Student: The target is a GNAT acetyltransferase domain-containing protein from Alphaproteobacteria. What is its site like, and how does this 65-residue minibinder meet it?

Target: MDQPNYRIEPQTPPLGDFLRLRKITGLTVYSEEAAQEGLKGTIAAATVYYGEQVVGIGRLVGDGGCVFVICDIAVDPVHQGNGLGKAIMASLMDYVQNNLKSKAYVMIIADLPANKLYEQFGFEATAPDSIGMAYRVP

Starting binder: HESPKAQLRRIHEEYLETDDADQMIKDLKELLEDTKKNFPDQYPKYKPILKNLIARVERQKRRNQ

Predicted starting complex, target first:
């Protein structure tokens, strides 16, 4: 984290901030009920504070052993350009490197051009052997 | 003249209150032009931020329909 006014905590974001940040960054907005339930499944999280305000989030979810996804990376556009995305990834990958078992598979669907950030942490495209596929429940 | 940062905060607050993606997109496009014209020294910072945000809110709108 490049600015002294930012603090990153390895904590699940509060429900209200989770929903707010997803909305203002243009991510799919979940119902309050779905988000409340989904946050219970958090394996690890990063929550970035500017003073008392939450301005960045990221999560690691998964089965606890074998398969994990990094998701919900969102930085308040007012605070973008300050290295917060990288700081969030560093926090999540610190957890991964210190806590996950050998051969655990950690995935991310990277919105371009964020793939460049994730490559710095060792992520690789799975092409040509495979591709990511997604389904949005109606 | 309201700064780009202050305008963006207000646009976010209005979007949270109204859930009006069309108005949010319109306001962001206006902010992009206002920053270019009235805050040219800040424009290189805000241009990529605002263009990306516009595209993301447009995608969010489509997914909600």
């Amino acid at each position: 984290m490049d600015q002294p006014n930012y603090r990153i905590e390895p904590q699940t974001p509060p429900l209200g901030d989770f929903l707010r940040l997803r909305k203002i960054t243009g991510l799919t907005v979940y119902s309050e009920e779905a988000a409340q339930e989904g946050l219970k499944g958090t394996i690890a999280a990063a929550t970035v504070y500017y003073g008392e305000q939450v301005v960045g989030i990221g999560r690691l979810v998964g089965d606890g052993g074998c398969v994990f996804v990094i998701c919900d990376i969102a930085v308040d556009p007012v605070h973008q350009g300050n290295g917060l995305g990288k700081a969030i990834m560093a926090s999540l990958m610190d957890y991964v490197q210190n806590n996950l078992k050998s051969k655990a598979y950690v995935m991310i669907i990277a919105d371009l051009p964020a793939n460049k950030l994730y490559e710095q942490f060792g992520f690789e495209a799975t092409a040509p052997d495979s591709i990511g596929m997604a389904y949005r429940v109606p | 003249h309201e700064s780009p940062k202050a305008q963006l905060r207000r646009i976010h607050e209005e979007y949270l209150e109204t859930d009006d993606a069309d108005q949010m997109i319109k306001d962001l496009k206006e902010l992009l032009e206002d920053t270019k014209k009235n805050f040219p020294d800040q424009y290189p910072k805000y241009k990529p931020i605002l263009k990306n945000l516009i595209a993301r809110v447009e995608r969010q709108k489509r997914r909600n329909q």

Tutor: The site combines a helix and loop running from Arg20 to Val29, a patch from Asp76 to Gln80, and nearby Asp111 and Arg136. The binder meets it mainly with its first and third helices. Every structure and outcome here is a computed prediction, untested by experiment.

Student: Does the change D19E weaken or strengthen the binder's grip?

Tutor: It weakens the predicted grip greatly. The binder's Asp19, in a loop, forms a salt bridge with the target's Lys23. Glutamate keeps the bridge, but the binder's Gln60 trades hydrogen bonds to the target backbone at Lys23 and Leu27 for one at Thr28. The longer side chain may nudge the binder out of place.

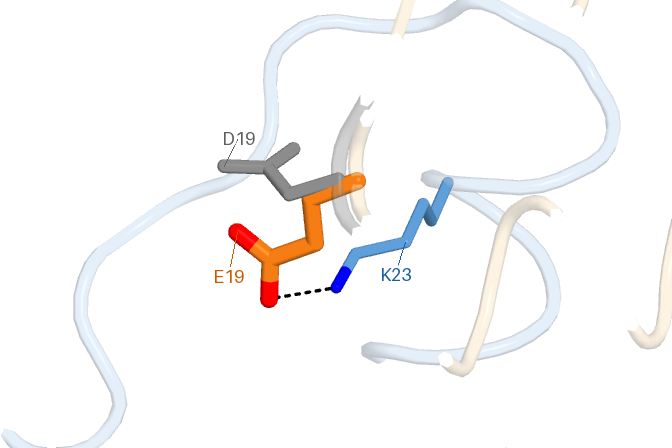
D19E beside target Lys23, with the old side chain gray, the new one orange and target residues blue. Each close-up shows one of several predicted models, with close polar atoms joined by dashes; the discussion ignores those that don't recur across predictions.

Student: Does R56K hurt binding?

Tutor: No, predicted binding is essentially unchanged. Arg56, in the binder's third helix, touches target Gly26, hydrogen-bonds to the Thr25 backbone and pairs with Asp111. Lysine keeps only the Gly26 contact, while binder Gln60 shifts its hydrogen bonds to target Thr28. The starting sequence remains the working design.

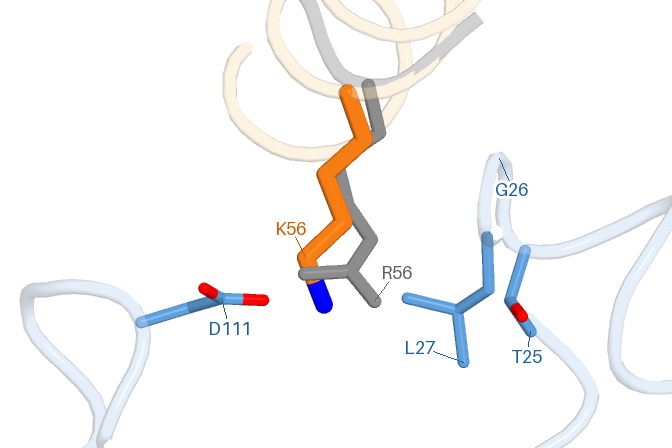
R56K with target Thr25, Gly26, Leu27 and Asp111.

Student: If the working design acquires R56A, which way does binding move?

Tutor: Sharply downward, most likely, and the binder has no reliable placement. Since lysine is tolerated, alanine may simply be too short to cover the target's loop at Gly26.

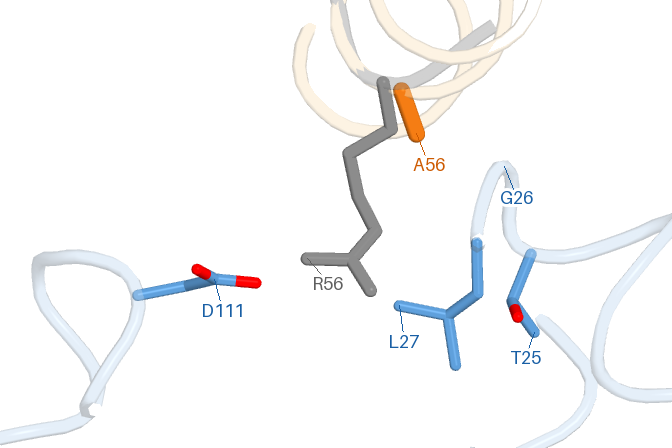
R56A laid onto the earlier design's pose, with target Thr25, Gly26, Leu27 and Asp111.

Student: Would D19W with V57N tighten or loosen the grip?

Tutor: Loosen it considerably, by prediction. Tryptophan lies against target Lys23 and Val29 but cannot form the salt bridge. Binder position 57, in the third helix, only grazes target Gly26 with either side chain, while binder Arg56 and Gln60 lose their contact with that glycine. Either change could be responsible.

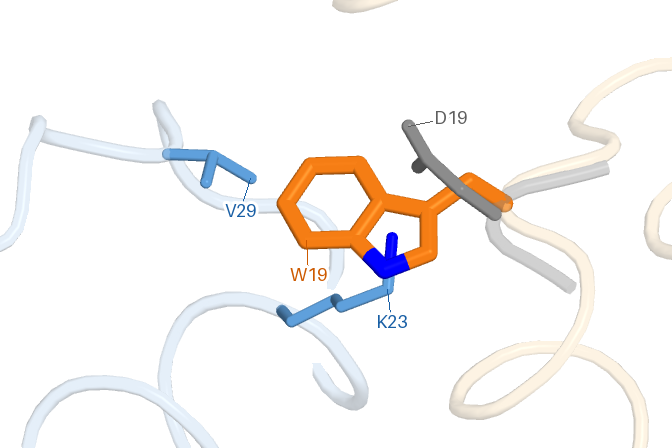
D19W with target Lys23 and Val29.

Student: Does Y15F with R63F improve binding, or is it a liability?

Tutor: It's a large predicted liability, leaving no dependable binding arrangement. Beforehand, the binder's Tyr15, in the first helix, rests on target Lys23, and its Arg63, in the third, sits near the like-charged target Arg136. Removing that repulsion sounds helpful, but both changes also remove polar groups, and their effects cannot be separated here.

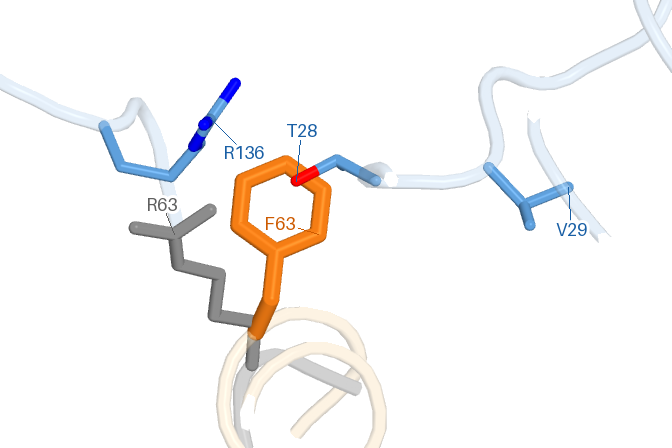
R63F laid onto the earlier design's pose, with target Thr28, Val29 and Arg136.

Student: Is binding diminished in the I49S variant?

Tutor: Yes, modelled binding is greatly diminished. Ile49, in the binder's third helix, sits against target Pro77 and Gln80. Serine offers just a hydrogen bond to Gln80, apparently a poor exchange for nonpolar contact with the proline ring and its surroundings.

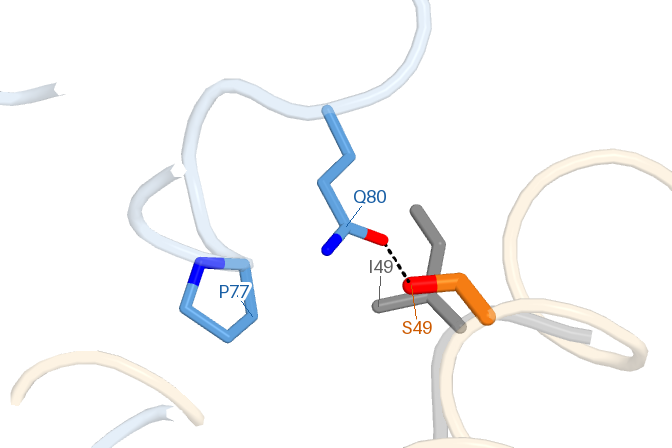
I49S with target Pro77 and Gln80.

Student: Does H12Y weaken or strengthen the grip?

Tutor: Neither, the computed grip is about the same. His12, in the binder's first helix, touches target Ile24 and Pro77. Tyrosine adds contact with Val78 and a hydrogen bond to Asp76, but binder Ile49 comes off Pro77, perhaps cancelling the gain. The change is not kept.

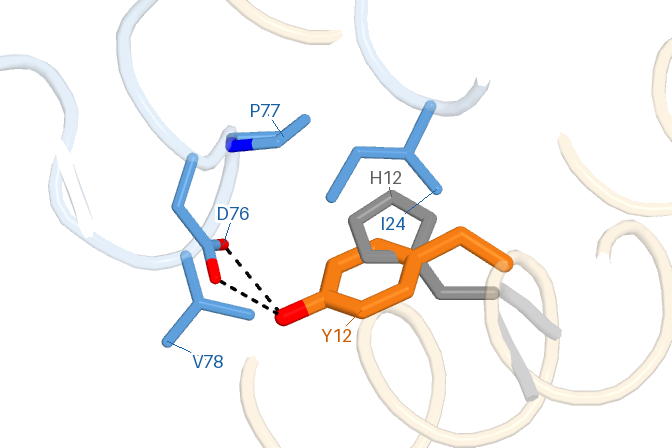
H12Y with target Ile24, Asp76, Pro77 and Val78.

Student: Does H12Q hurt binding?

Tutor: No, it is predicted to help. Glutamine gives up target Pro77, stays against Ile24 and hydrogen-bonds to Asp76. Its flexible amide plausibly reaches that carboxylate without disturbing other contacts as tyrosine does. H12Q joins the working design.

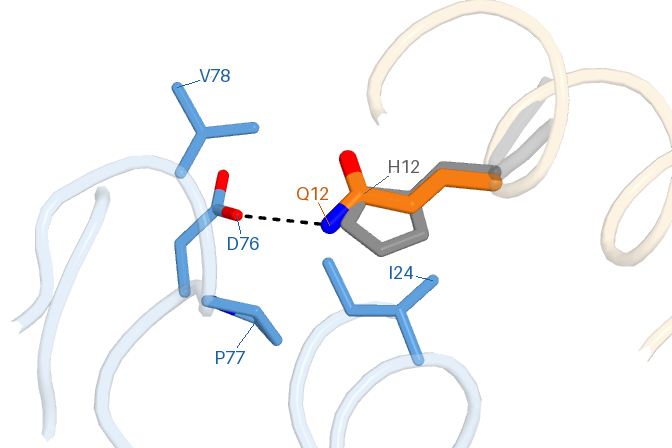
H12Q with target Ile24, Asp76, Pro77 and Val78.

Student: Suppose this working design acquires R56Y. Where does binding go?

Tutor: Far downward, most likely. The binder's Arg56 touches target Gly26 and pairs with Asp111, whereas the tyrosine variant finds no convincing fit. A rigid, neutral ring may suit this loop less than a flexible, positive chain.

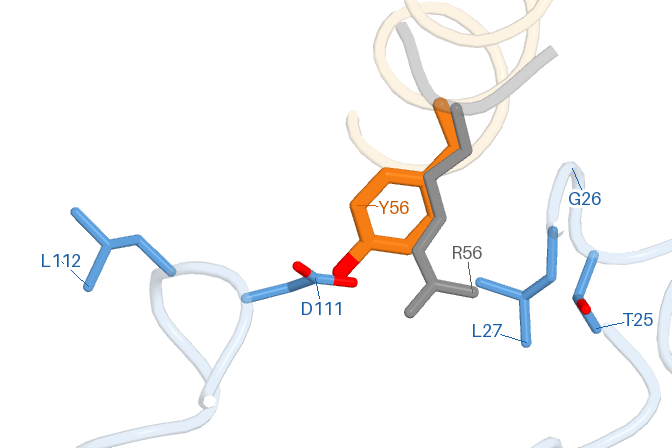
R56Y with target Thr25, Gly26, Leu27, Asp111 and Leu112.

Student: Would Q12E with D19G tighten or loosen the grip?

Tutor: Loosen it severely in the prediction, and the binder's position becomes uncertain. Glutamate would put a negative charge beside target Asp76, where glutamine donates a hydrogen bond, and glycine removes the salt bridge to target Lys23. Both are plausible causes.

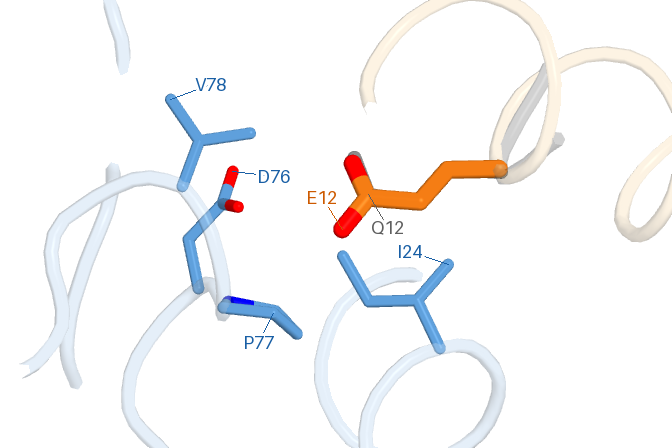
Q12E with target Ile24, Asp76, Pro77 and Val78.

Student: Is D19S with R59H an improvement or a liability?

Tutor: A large liability for expected binding. Serine replaces the salt bridge to target Lys23 with a hydrogen bond. In the binder's third helix, Arg59 pairs with target Asp111, whereas histidine makes no lasting contact. A new hydrogen bond from the binder's Leu16 backbone to Lys23 apparently cannot compensate, though neither loss can be singled out.

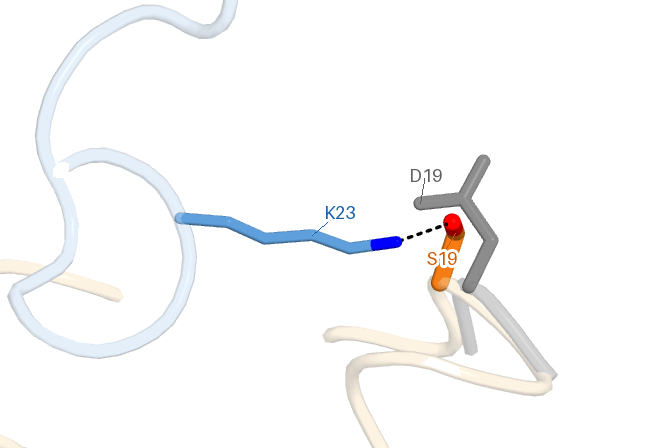
D19S with target Lys23.

Student: Is binding diminished in the Q12T variant?

Tutor: Yes, predicted binding is diminished. Threonine still touches target Ile24 but loses the hydrogen bond to Asp76, probably because it is too short. The binder's Ile49 also slips off target Pro77.

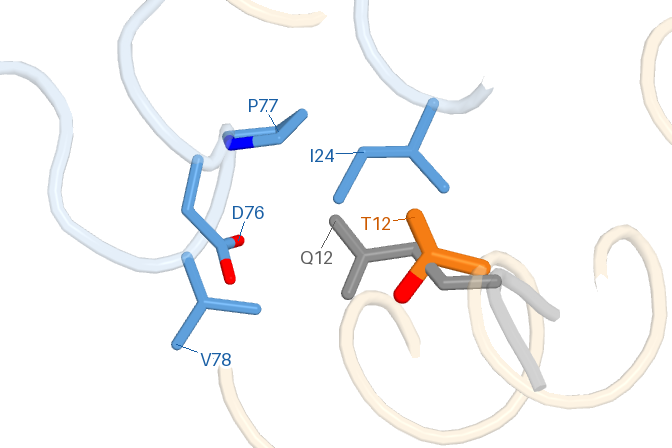
Q12T with target Ile24, Asp76, Pro77 and Val78.

Student: Do A55K and R56K together weaken or strengthen the grip?

Tutor: They strengthen the modelled grip, and both enter the working design. Position 55, in the binder's third helix, has no consistent target contact before or after. Binder Lys56 stays on target Gly26 but lacks arginine's bridge to Asp111. These contacts do not explain the gain.

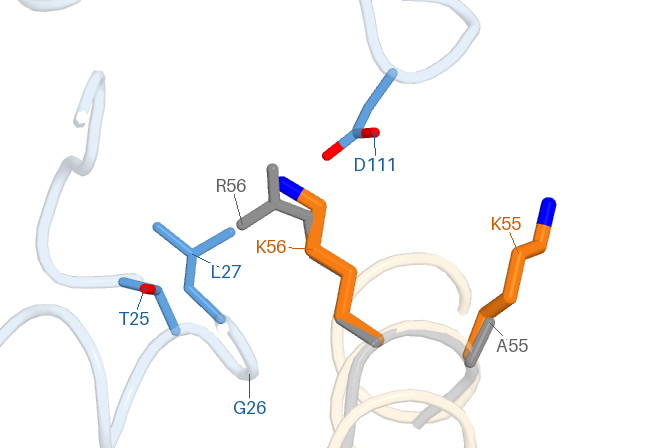
R56K and A55K with target Thr25, Gly26, Leu27 and Asp111.

Student: Does V57I hurt binding?

Tutor: No, computed binding is essentially unchanged. Valine only brushes target Gly26, and the larger isoleucine settles against it. That added contact seems to count for little, and the working design keeps valine.

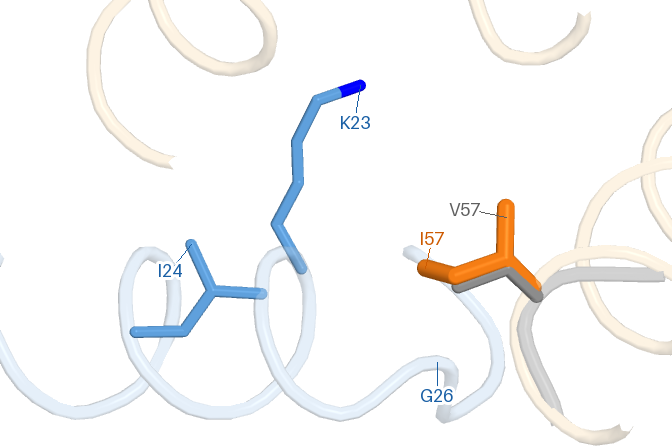
V57I with target Lys23, Ile24 and Gly26.

Student: If the working design takes K56R, which way does binding move?

Tutor: Downward, most likely. Arginine keeps the contact with target Gly26 and adds contact with Leu27, a hydrogen bond to the Thr25 backbone and the bridge to Asp111, so the contacts give no reason for the drop. The comparison does isolate a preference for lysine when the binder has Gln12 and Lys55, although the two side chains perform alike in the starting design.

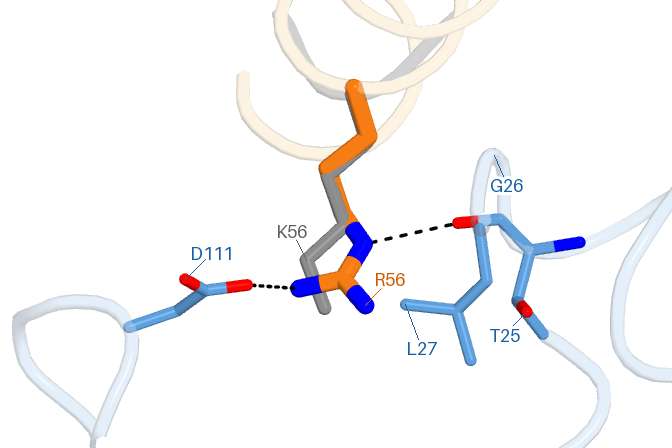
K56R with target Thr25, Gly26, Leu27 and Asp111.

Student: Would Y15F alone tighten or loosen the grip?

Tutor: Loosen it, according to the prediction. Both rings lie against target Lys23, and binder Asp19 even gains contact with that lysine. Tyrosine's hydroxyl may suit these charged surroundings, but no specific bond accounts for the difference.

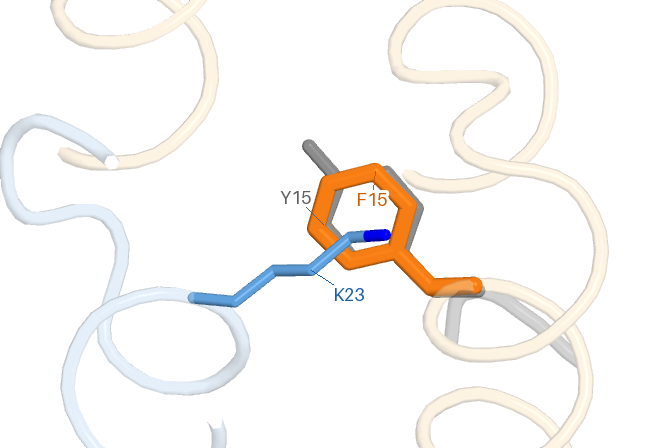
Y15F with target Lys23.

Student: Does L8E with L53R improve binding, or is it a liability?

Tutor: It's a severe predicted liability, with no trustworthy placement of the binder. Leu8, in its first helix, covers target Pro77 and Val78, while Leu53, in its third, covers target Thr25 and Pro77. Burying charges on this largely nonpolar patch is probably costly, though each change's share is unknown.

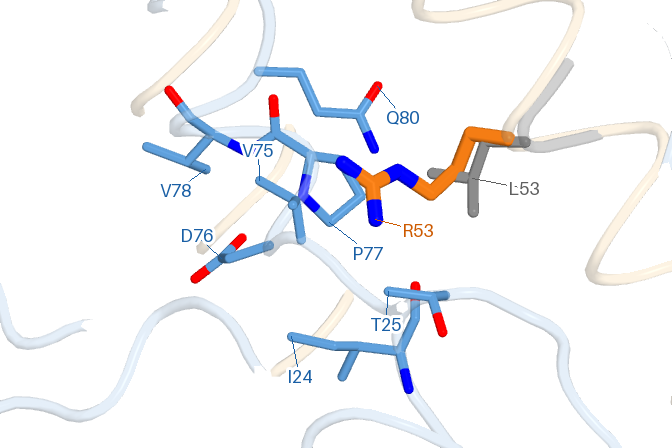
L53R laid onto the earlier design's pose, with target Ile24, Thr25, Val75, Asp76, Pro77, Val78 and Gln80.

Student: Which design comes out best overall?

Tutor: The one carrying H12Q, A55K and R56K. It is predicted to bind far better than the start, with a confidently modelled interface.

Final binder: HESPKAQLRRIQEEYLETDDADQMIKDLKELLEDTKKNFPDQYPKYKPILKNLIKKVERQKRRNQ

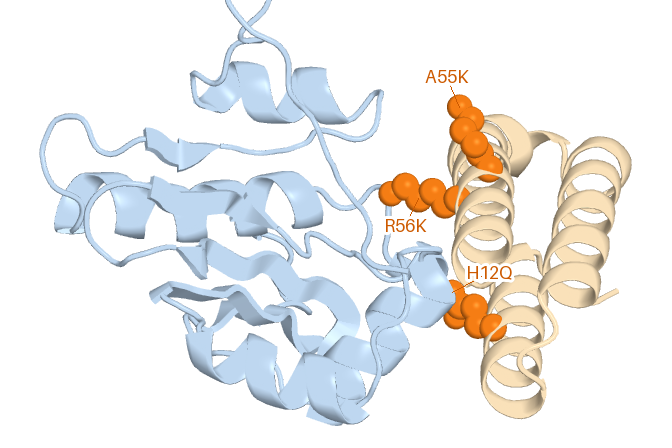
The final complex, with the target pale blue, the binder pale orange and side chains that differ from the start as orange spheres.

Student: So what does this target want from a binder?

Tutor: The predictions favor nonpolar side chains around the target's Pro77 and Val78, supplied by binder Leu8, Ile49 and Leu53. Beside them, binder position 12 does best with glutamine, which reaches target Asp76 while resting on Ile24. Around target Lys23, they favor the binder's Tyr15 and short, acidic Asp19, with Leu16 lying alongside.

Along the binder's third helix, they favor a long, flexible, positive side chain at position 56 over target Gly26, preferably lysine in the final sequence. The best design also keeps its Arg59 paired with target Asp111 and its Gln60 bonded to the target backbone.

They argue against serine at binder position 49, threonine at 12, phenylalanine at 15, glutamate at 19, and alanine or tyrosine at 56. Paired changes also caution against putting charges on the nonpolar patch or an acid opposite target Asp76. Extra contacts alone do not assure better predicted binding, so each change needs judging in the design that will carry it.